The target is a winged helix-turn-helix domain-containing protein from Archaea.

Target sequence: MCEERKNNIGCCEEPPTENIKKLRKIAKALHCKKRWEIIGIIGTGTATTSQIKNQLQKQQEITQSSLYYHLSQLKKSGIIEVQNYKEKGQGAPEKNWKLTTQKIEIDLLKQNKKNKEKTK

Starting nanobody, numbered sequentially along its chain: EVQLVESGGGVVQPGGSLRLSCAASGFTFSDYYMYWYRQAAGIERELIASINRDGSTYYVDSVKGRFTISRDNSENTMYLQMNSLRAEDTGLYYCASQETGLVTLVTANPEYWGQGTLVTVSS

Predicted structure:
Amino acid sequence: MCEERKNNIGCCEEPPTENIKKLRKIAKALHCKKRWEIIGIIGTGTATTSQIKNQLQKQQEITQSSLYYHLSQLKKSGIIEVQNYKEKGQGAPEKNWKLTTQKIEIDLLKQNKKNKEKTK
Amino acid sequence: EVQLVESGGGVVQPGGSLRLSCAASGFTFSDYYMYWYRQAAGIERELIASINRDGSTYYVDSVKGRFTISRDNSENTMYLQMNSLRAEDTGLYYCASQETGLVTLVTANPEYWGQGTLVTVSS
């Protein structure tokens, strides 16, 4: 959906569909090299926030706030989710992350899913 | 209303075979990814197989080579042929569906779920 404040942007005459909003979130999440590294660290299993941080810091230092930002972007796009919380000794449990999927498909010709008129 | 109804579960000896069915109604079946999930006691529900609208399939390693997913779009039915069954295959088997769109996160957040059919593998 285009922003409709004082200025009409003029790039969109109709609001974006939920599919286009989803594609934009995914594209934003995957535009970042660091987030691809996080995806690889989680892999087909799981990884706690601490494990992800430790692996990332082997290549380059990362702050806790930067890591949380990256995880938030991946979660908002639907690419990762919290599977459970794991104990880490006497401290509070930490999030244990997993990929929701190993495969994202984009169908350039499938745009109009506004209704289910063709239920047969 | 959307319905997914599983059938074909039962008790079978190790090494045996079962064929599960999932009858679908209330949506355009041919537009949907279809999935089989399994839930064993004390374990979270896990994906075991998927089939997209063009018939291409995916299997987790634990069932690859033993299970075959298929679909018949003319009958709005998905199947799971389970061969060489093992005790660890025991569990409740669910079918699930996910509409394909411009972008699909395959297996993420299936929209519809069946009630499950129980498979017990024991001697």

All structures and changes in binding described here were predicted, not measured.

## Round 1: positions 53 and 104

Arg53→Lys + Thr104→Gln altered a binder CDR2 residue that grazed target Asp107 and a CDR3 residue whose backbone hydrogen-bonded to that of target Glu105. The variant ranked far lower than the start, which remained the parent sequence. No reliable pose emerged, and the two substitutions' effects could not be separated.

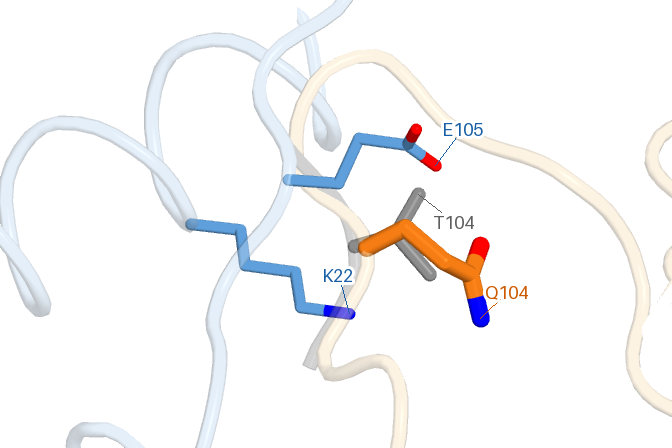
Thr104→Gln near target Lys22 and Glu105, with the old side chain gray, the new one orange and target residues blue. Each close-up shows one of several predicted models, with close polar atoms joined by dashes; some don't hold up in repeat predictions, and the text doesn't count them.

## Round 2: positions 58 and 107

Tyr58→Asp + Thr107→Asn replaced a CDR2 tyrosine that brushed target Gln102 and a CDR3 threonine hydrogen-bonded to the backbone of target Thr100. The pair came out ahead in the prediction and was carried forward. Asp58 had no steady partner and Asn107 only skimmed target Thr100 and Thr101, but binder Asn52 gained a hydrogen bond to target Glu105, and binder Ala108 settled against target Thr100. The benefit may therefore have been indirect.

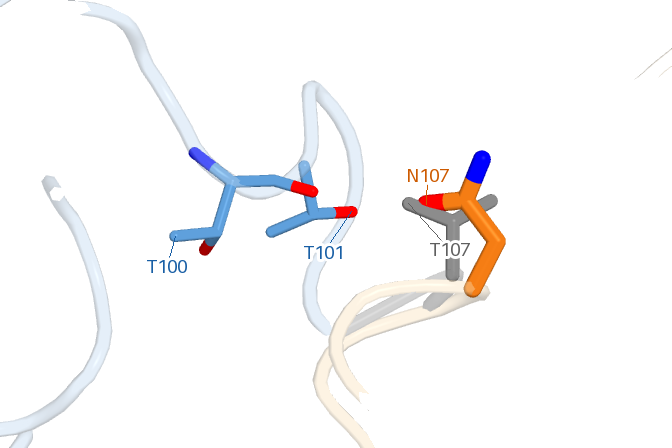
Thr107→Asn beside target Thr100 and Thr101.

## Round 3: position 101

Gly101→Thr added a side chain where CDR3 lightly touched target Asp107 and Lys110. The ranking hardly moved, and the parent sequence was kept. Threonine added only a glancing contact with target Asn19, suggesting room for a small residue but little to gain.

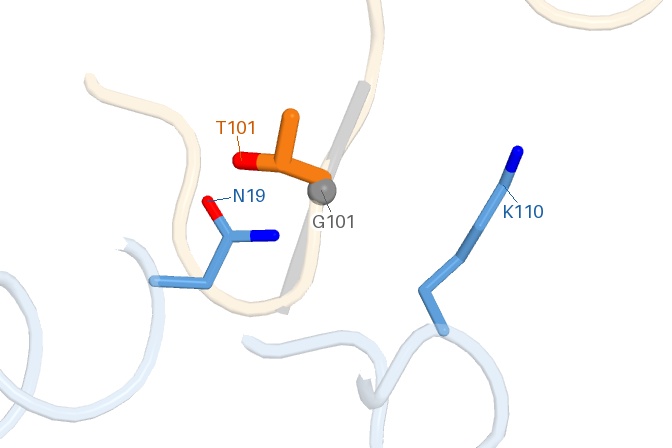
Gly101→Thr near target Asn19 and Lys110.

## Round 4: position 104

Thr104→Ala trimmed the CDR3 residue paired with the backbone of target Glu105. This made a much poorer predicted binder, with no dependable pose. Alanine can form the same backbone bond, so that contact does not explain the loss; threonine's branching and hydroxyl may help hold the loop in shape.

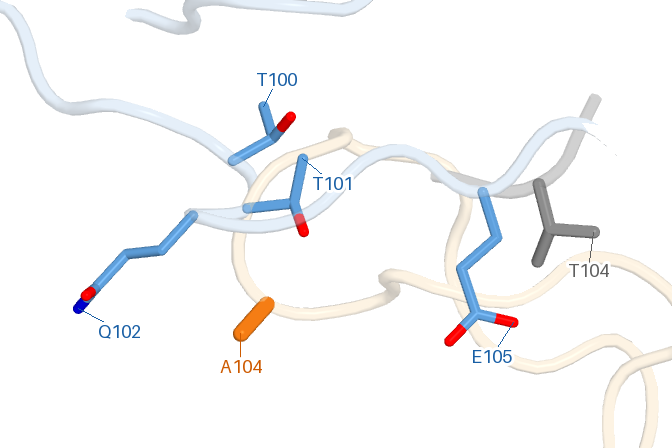
Thr104→Ala laid onto the parent's pose, with target Thr100, Thr101, Gln102 and Glu105.

## Round 5: positions 101, 102 and 106

Gly101→Tyr + Leu102→Phe + Val106→Ser changed the lightly engaged glycine and two hydrophobic CDR3 residues. Leu102 had rested against the target helix at Asn19, Ile20 and Leu23 and paired backbones with target Asp107. Val106 had leaned on target Lys103 and Glu105, its backbone bonding to target Thr101 and Lys103. The variant fell far behind in the prediction and could not be placed with confidence. Crowding by the rings or lost valine packing could have contributed.

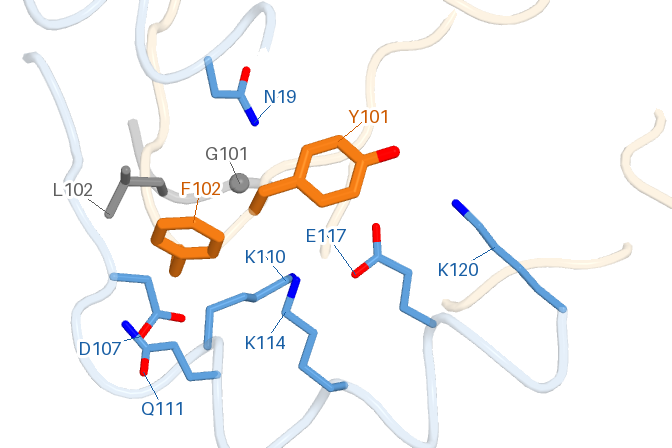
Gly101→Tyr + Leu102→Phe near target Asn19, Asp107, Lys110 and Gln111.

## Round 6: position 102

Leu102→Asp put a charge on the side chain facing target Asn19, Ile20 and Leu23. The modelled interface deteriorated sharply. Aspartate kept the backbone bond and the contact with target Asn19 but lost both hydrophobic partners, while binder Val103 let go of target Lys22 and Ile26. A carboxylate probably suits this greasy helix face poorly, since burying it costs hydration.

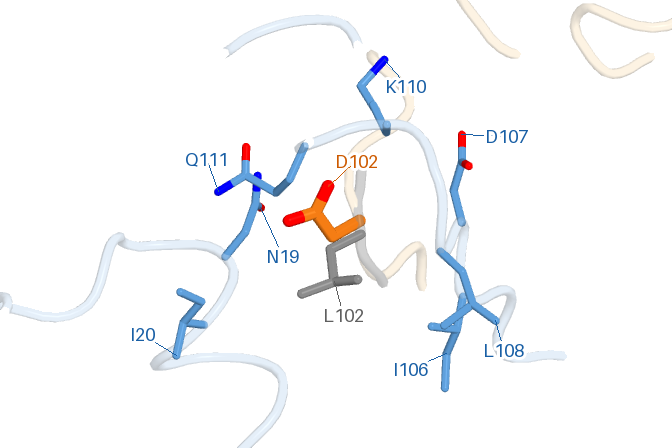
Leu102→Asp among target Asn19, Ile20 and Asp107.

## Round 7: positions 33, 101 and 105

Tyr33→Ser + Gly101→Ile + Leu105→Tyr spanned CDR1 and CDR3. Tyr33 had hydrogen-bonded to and lain against target Glu105, Gly101 had made only light contacts, and Leu105 had nestled among target Lys22, Ile26, Gly78, Thr101 and Ile104. The combination ranked far below the parent sequence and gave no credible pose. Tyrosine may be too large for the leucine's site, though either other substitution could also have mattered.

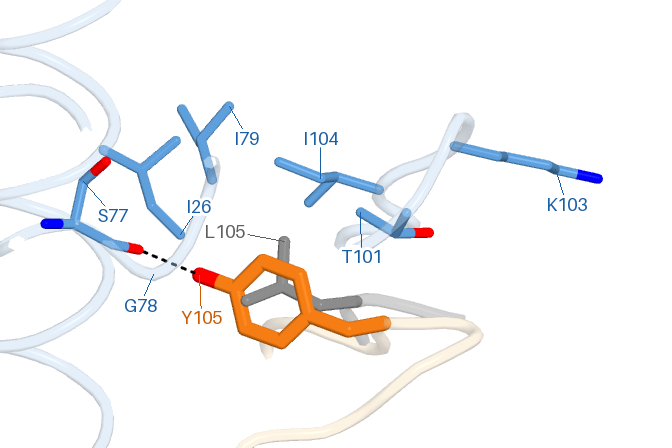
Leu105→Tyr among target Ile26, Gly78, Thr101 and Ile104.

## Round 8: position 106

Val106→Glu replaced the side chain lying against target Lys103 and Glu105. Predicted binding was much poorer, and no trustworthy complex formed. Despite the nearby lysine, glutamate may have been repelled by target Glu105, and it lacks valine's preference for an extended backbone.

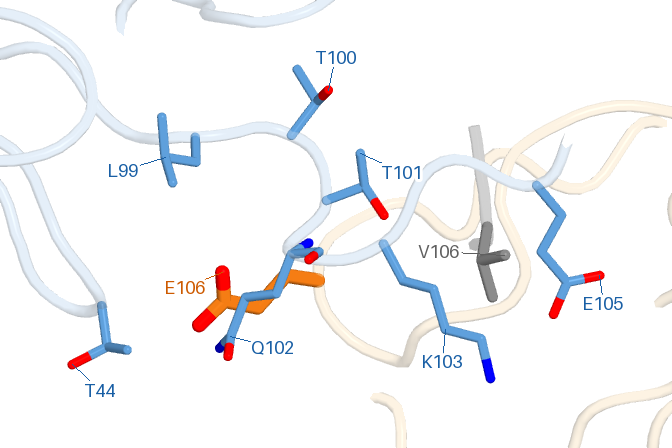
Val106→Glu superimposed on the parent's pose, with target Thr101, Lys103 and Glu105.

## Round 9: positions 104 and 105

Thr104→Met + Leu105→His changed the backbone partner of target Glu105 and the leucine seated by target Ile26 and Ile104. The pair came out far behind in the prediction, with its placement unresolved. Losing threonine might have sufficed, as in round 4, and polar histidine may also fit the leucine's site poorly.

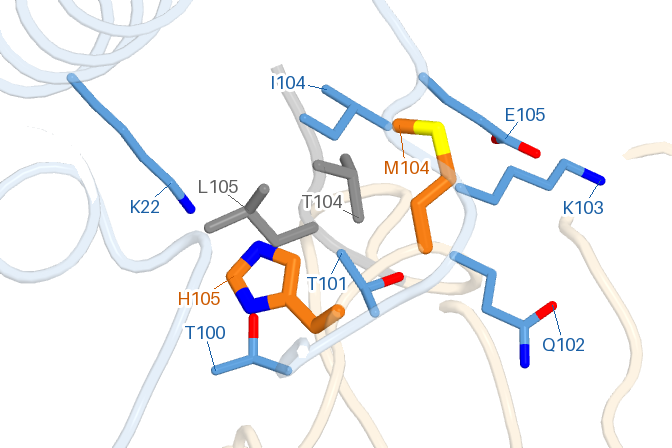
Thr104→Met + Leu105→His laid onto the parent's pose, with target Lys22, Ile104 and Glu105.

## Round 10: position 102

Leu102→Tyr introduced a ring where leucine met target Asn19, Ile20 and Leu23. It ranked lower than the parent sequence. Tyrosine kept the backbone bond to target Asp107 but lay against target Asn19 and Gln111, leaving the hydrophobic pair. That substitute packing may explain why it cost less than aspartate.

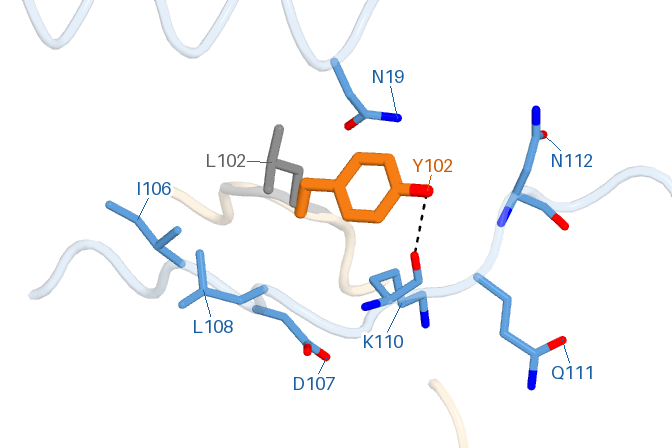
Leu102→Tyr beside target Asn19, Asp107 and Gln111.

## Round 11: position 54

Asp54→Arg reversed the charge of a CDR2 residue with no consistent target contact. The modelled interface improved, and this became the parent sequence. Arginine formed a salt bridge with target Asp107. Better charge pairing apparently outweighed two losses: the bridge from binder Glu99 to target Lys114, and binder Val106's contact with target Glu105.

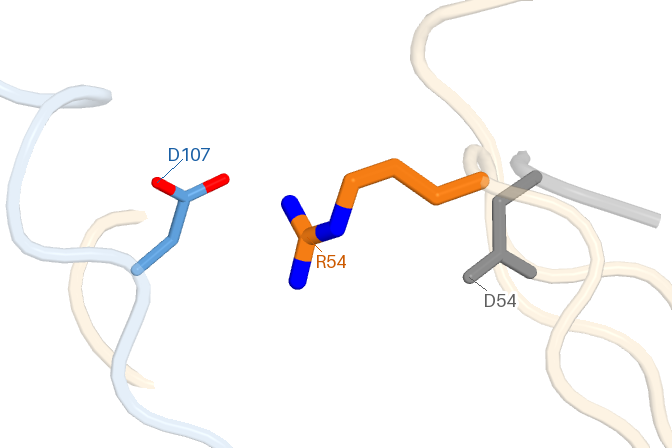
Asp54→Arg with target Asp107.

## Round 12: positions 104 and 106

Thr104→Ile + Val106→Pro altered two residues whose backbones bonded to the target, the first at Glu105 and the second at Thr101 and Lys103. The result was a far poorer predicted binder without a convincing pose. Proline has no amide hydrogen to donate and probably interrupts such pairing, while isoleucine keeps threonine's branching but lacks its hydroxyl. Neither was tested alone.

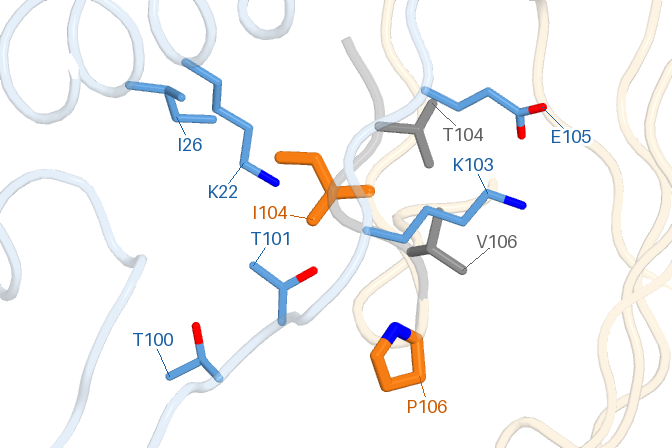
Thr104→Ile + Val106→Pro near target Thr101, Lys103 and Glu105.

## Round 13: positions 32, 100 and 106

Tyr32→Ser + Thr100→Ser + Val106→Phe replaced a CDR1 residue grazing target Lys118, a CDR3 residue grazing target Lys110, and the valine against target Lys103. The ranking dropped steeply. Ser32 lost its faint contact, yet Ser100 and Phe106 kept those of their predecessors, so the contacts do not account for so large a fall.

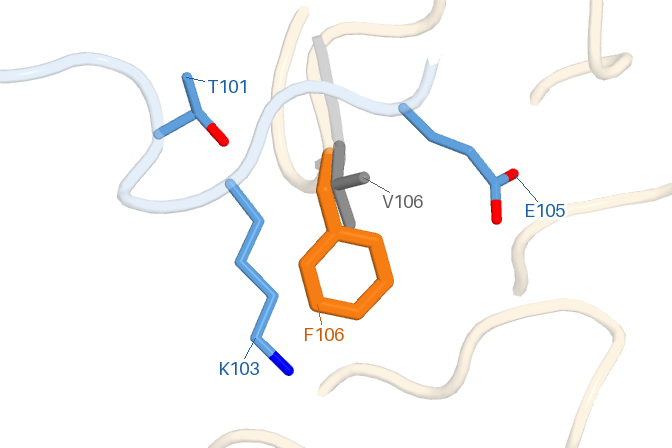
Val106→Phe beside target Thr101, Lys103 and Glu105.

## Round 14: position 53

Arg53→Tyr removed a CDR2 arginine that by now formed a salt bridge with target Asp107. The variant came out about level in the prediction and was not retained. Tyrosine hydrogen-bonded to that aspartate and lay against it and target Lys110. Binder Leu102 and Val106 gained packing, but binder Asn52 lost its bond to target Glu105, apparently an even trade.

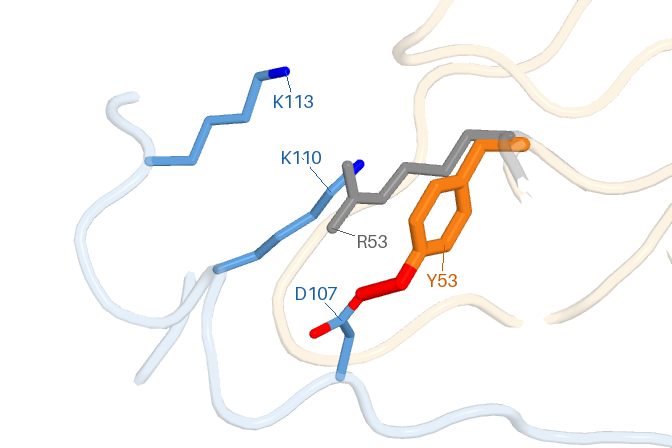
Arg53→Tyr near target Asp107, Lys110 and Lys113.

## Round 15: positions 58, 101 and 105

Asp58→Tyr + Gly101→Arg + Leu105→Ser changed an aspartate now salt-bridged to target Lys103, the glycine skimming target Asn19, Asp107 and Lys110, and the leucine against target Ile26 and Ile104. The variant ranked far lower, and its pose was uncertain. A broken salt bridge, a positive charge near target Lys110 and lost hydrophobic packing were all plausible causes.

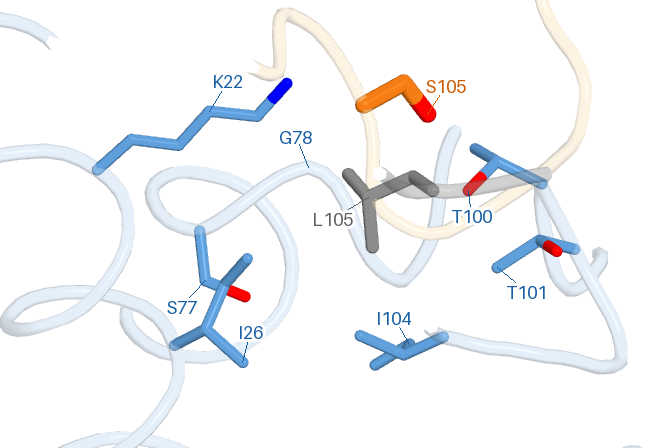
Leu105→Ser overlaid on the parent's pose, with target Ile26, Gly78, Thr101 and Ile104.

## Round 16: positions 53, 100 and 111

Arg53→Tyr + Thr100→Gly + Glu111→Asp replaced the arginine bridging to target Asp107, the threonine brushing target Lys110, and a CDR3 glutamate bridging to target Lys118. Together they gave a better predicted binder, which became the parent sequence. Tyr53 repeated its round 14 contacts, Gly100 still brushed the lysine, Asp111 had no stable partner, and binder Val106 regained target Glu105. Since tyrosine alone had been neutral, the gain presumably required one or both CDR3 substitutions, perhaps through loop geometry.

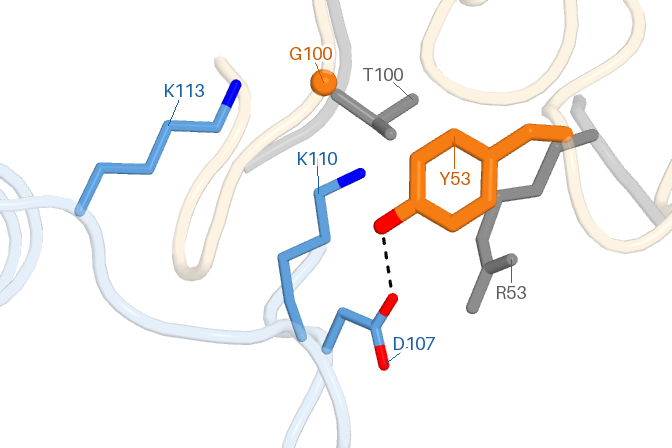
Arg53→Tyr + Thr100→Gly near target Asp107, Lys110 and Lys113.

## Round 17: positions 53, 102 and 106

Tyr53→His + Leu102→Met + Val106→Trp changed the tyrosine on target Asp107 and Lys110, the leucine on the target helix, and the valine on target Lys103 and Glu105. The modelled interface deteriorated greatly. Methionine extended its reach to target Lys110 and Gln111, but histidine made only faint contacts. Trp106 and binder Tyr33 lacked the earlier packing against target Glu105, and binder Val103 lost target Ile26 while gaining a backbone bond to target Lys22. Bulky tryptophan may have shifted the loop, although its effect was not isolated.

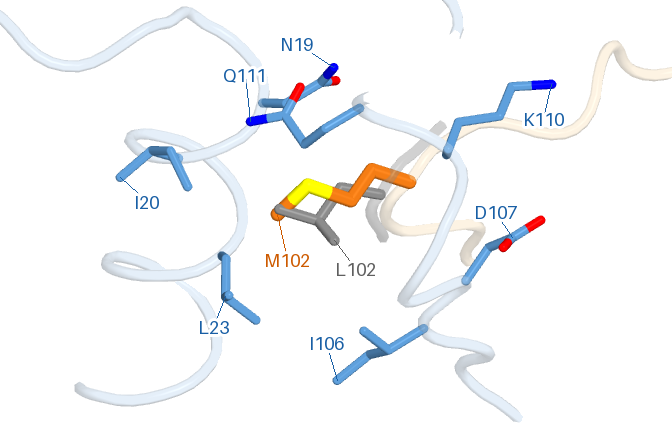
Leu102→Met among target Asn19, Ile20, Leu23, Lys110 and Gln111.

## What the predictions favor

The best design was that of round 16, which ranked far higher than the start and had a confidently modelled interface. It carried Arg53→Tyr + Asp54→Arg + Tyr58→Asp + Thr100→Gly + Thr107→Asn + Glu111→Asp.

Final sequence: EVQLVESGGGVVQPGGSLRLSCAASGFTFSDYYMYWYRQAAGIERELIASINYRGSTDYVDSVKGRFTISRDNSENTMYLQMNSLRAEDTGLYYCASQEGGLVTLVNANPDYWGQGTLVTVSS

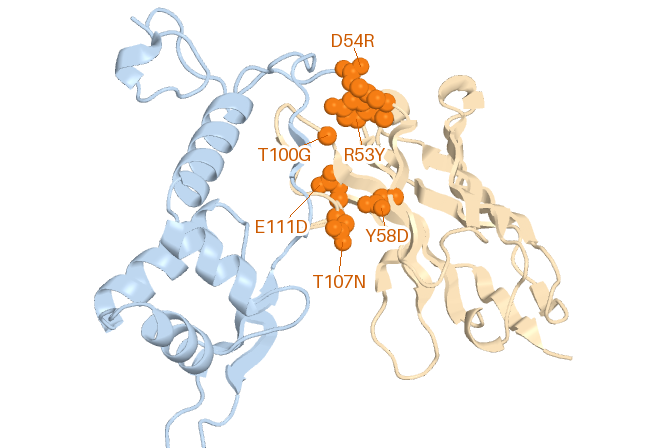
The final complex, with the target pale blue, the binder pale orange and side chains that differ from the start as orange spheres.

The predictions favor a CDR3 that pairs its backbone with target Lys103, Glu105 and Asp107 while laying aliphatic side chains against the neighboring helix. Binder Leu102 and Val103 cover target Ile20, Leu23 and Ile26, and binder Leu105 sits between helix and strand. Threonine is favored at binder position 104 and valine at 106, each supported by a single substitution; Leu105 was only replaced in combinations, and Val103 never was.

Around this core, the models favor complementary polar groups: binder Tyr33 and Asn52 hydrogen-bonding to target Glu105, binder Arg54 pairing with target Asp107, and binder Asp31, Asp58 and Glu99 meeting target Lys110, Lys103 and Lys113, respectively. Only Arg54 was shown to raise the ranking by itself. Binder position 53 accepts arginine or tyrosine, and 101 glycine or threonine.

In the binder, the predictions argue against acidic residues at 102 or 106, tyrosine at 102 and alanine at 104. Less certainly, because they came in combinations, they also disfavor polar or aromatic residues at 105, and serine, proline or large rings at 106.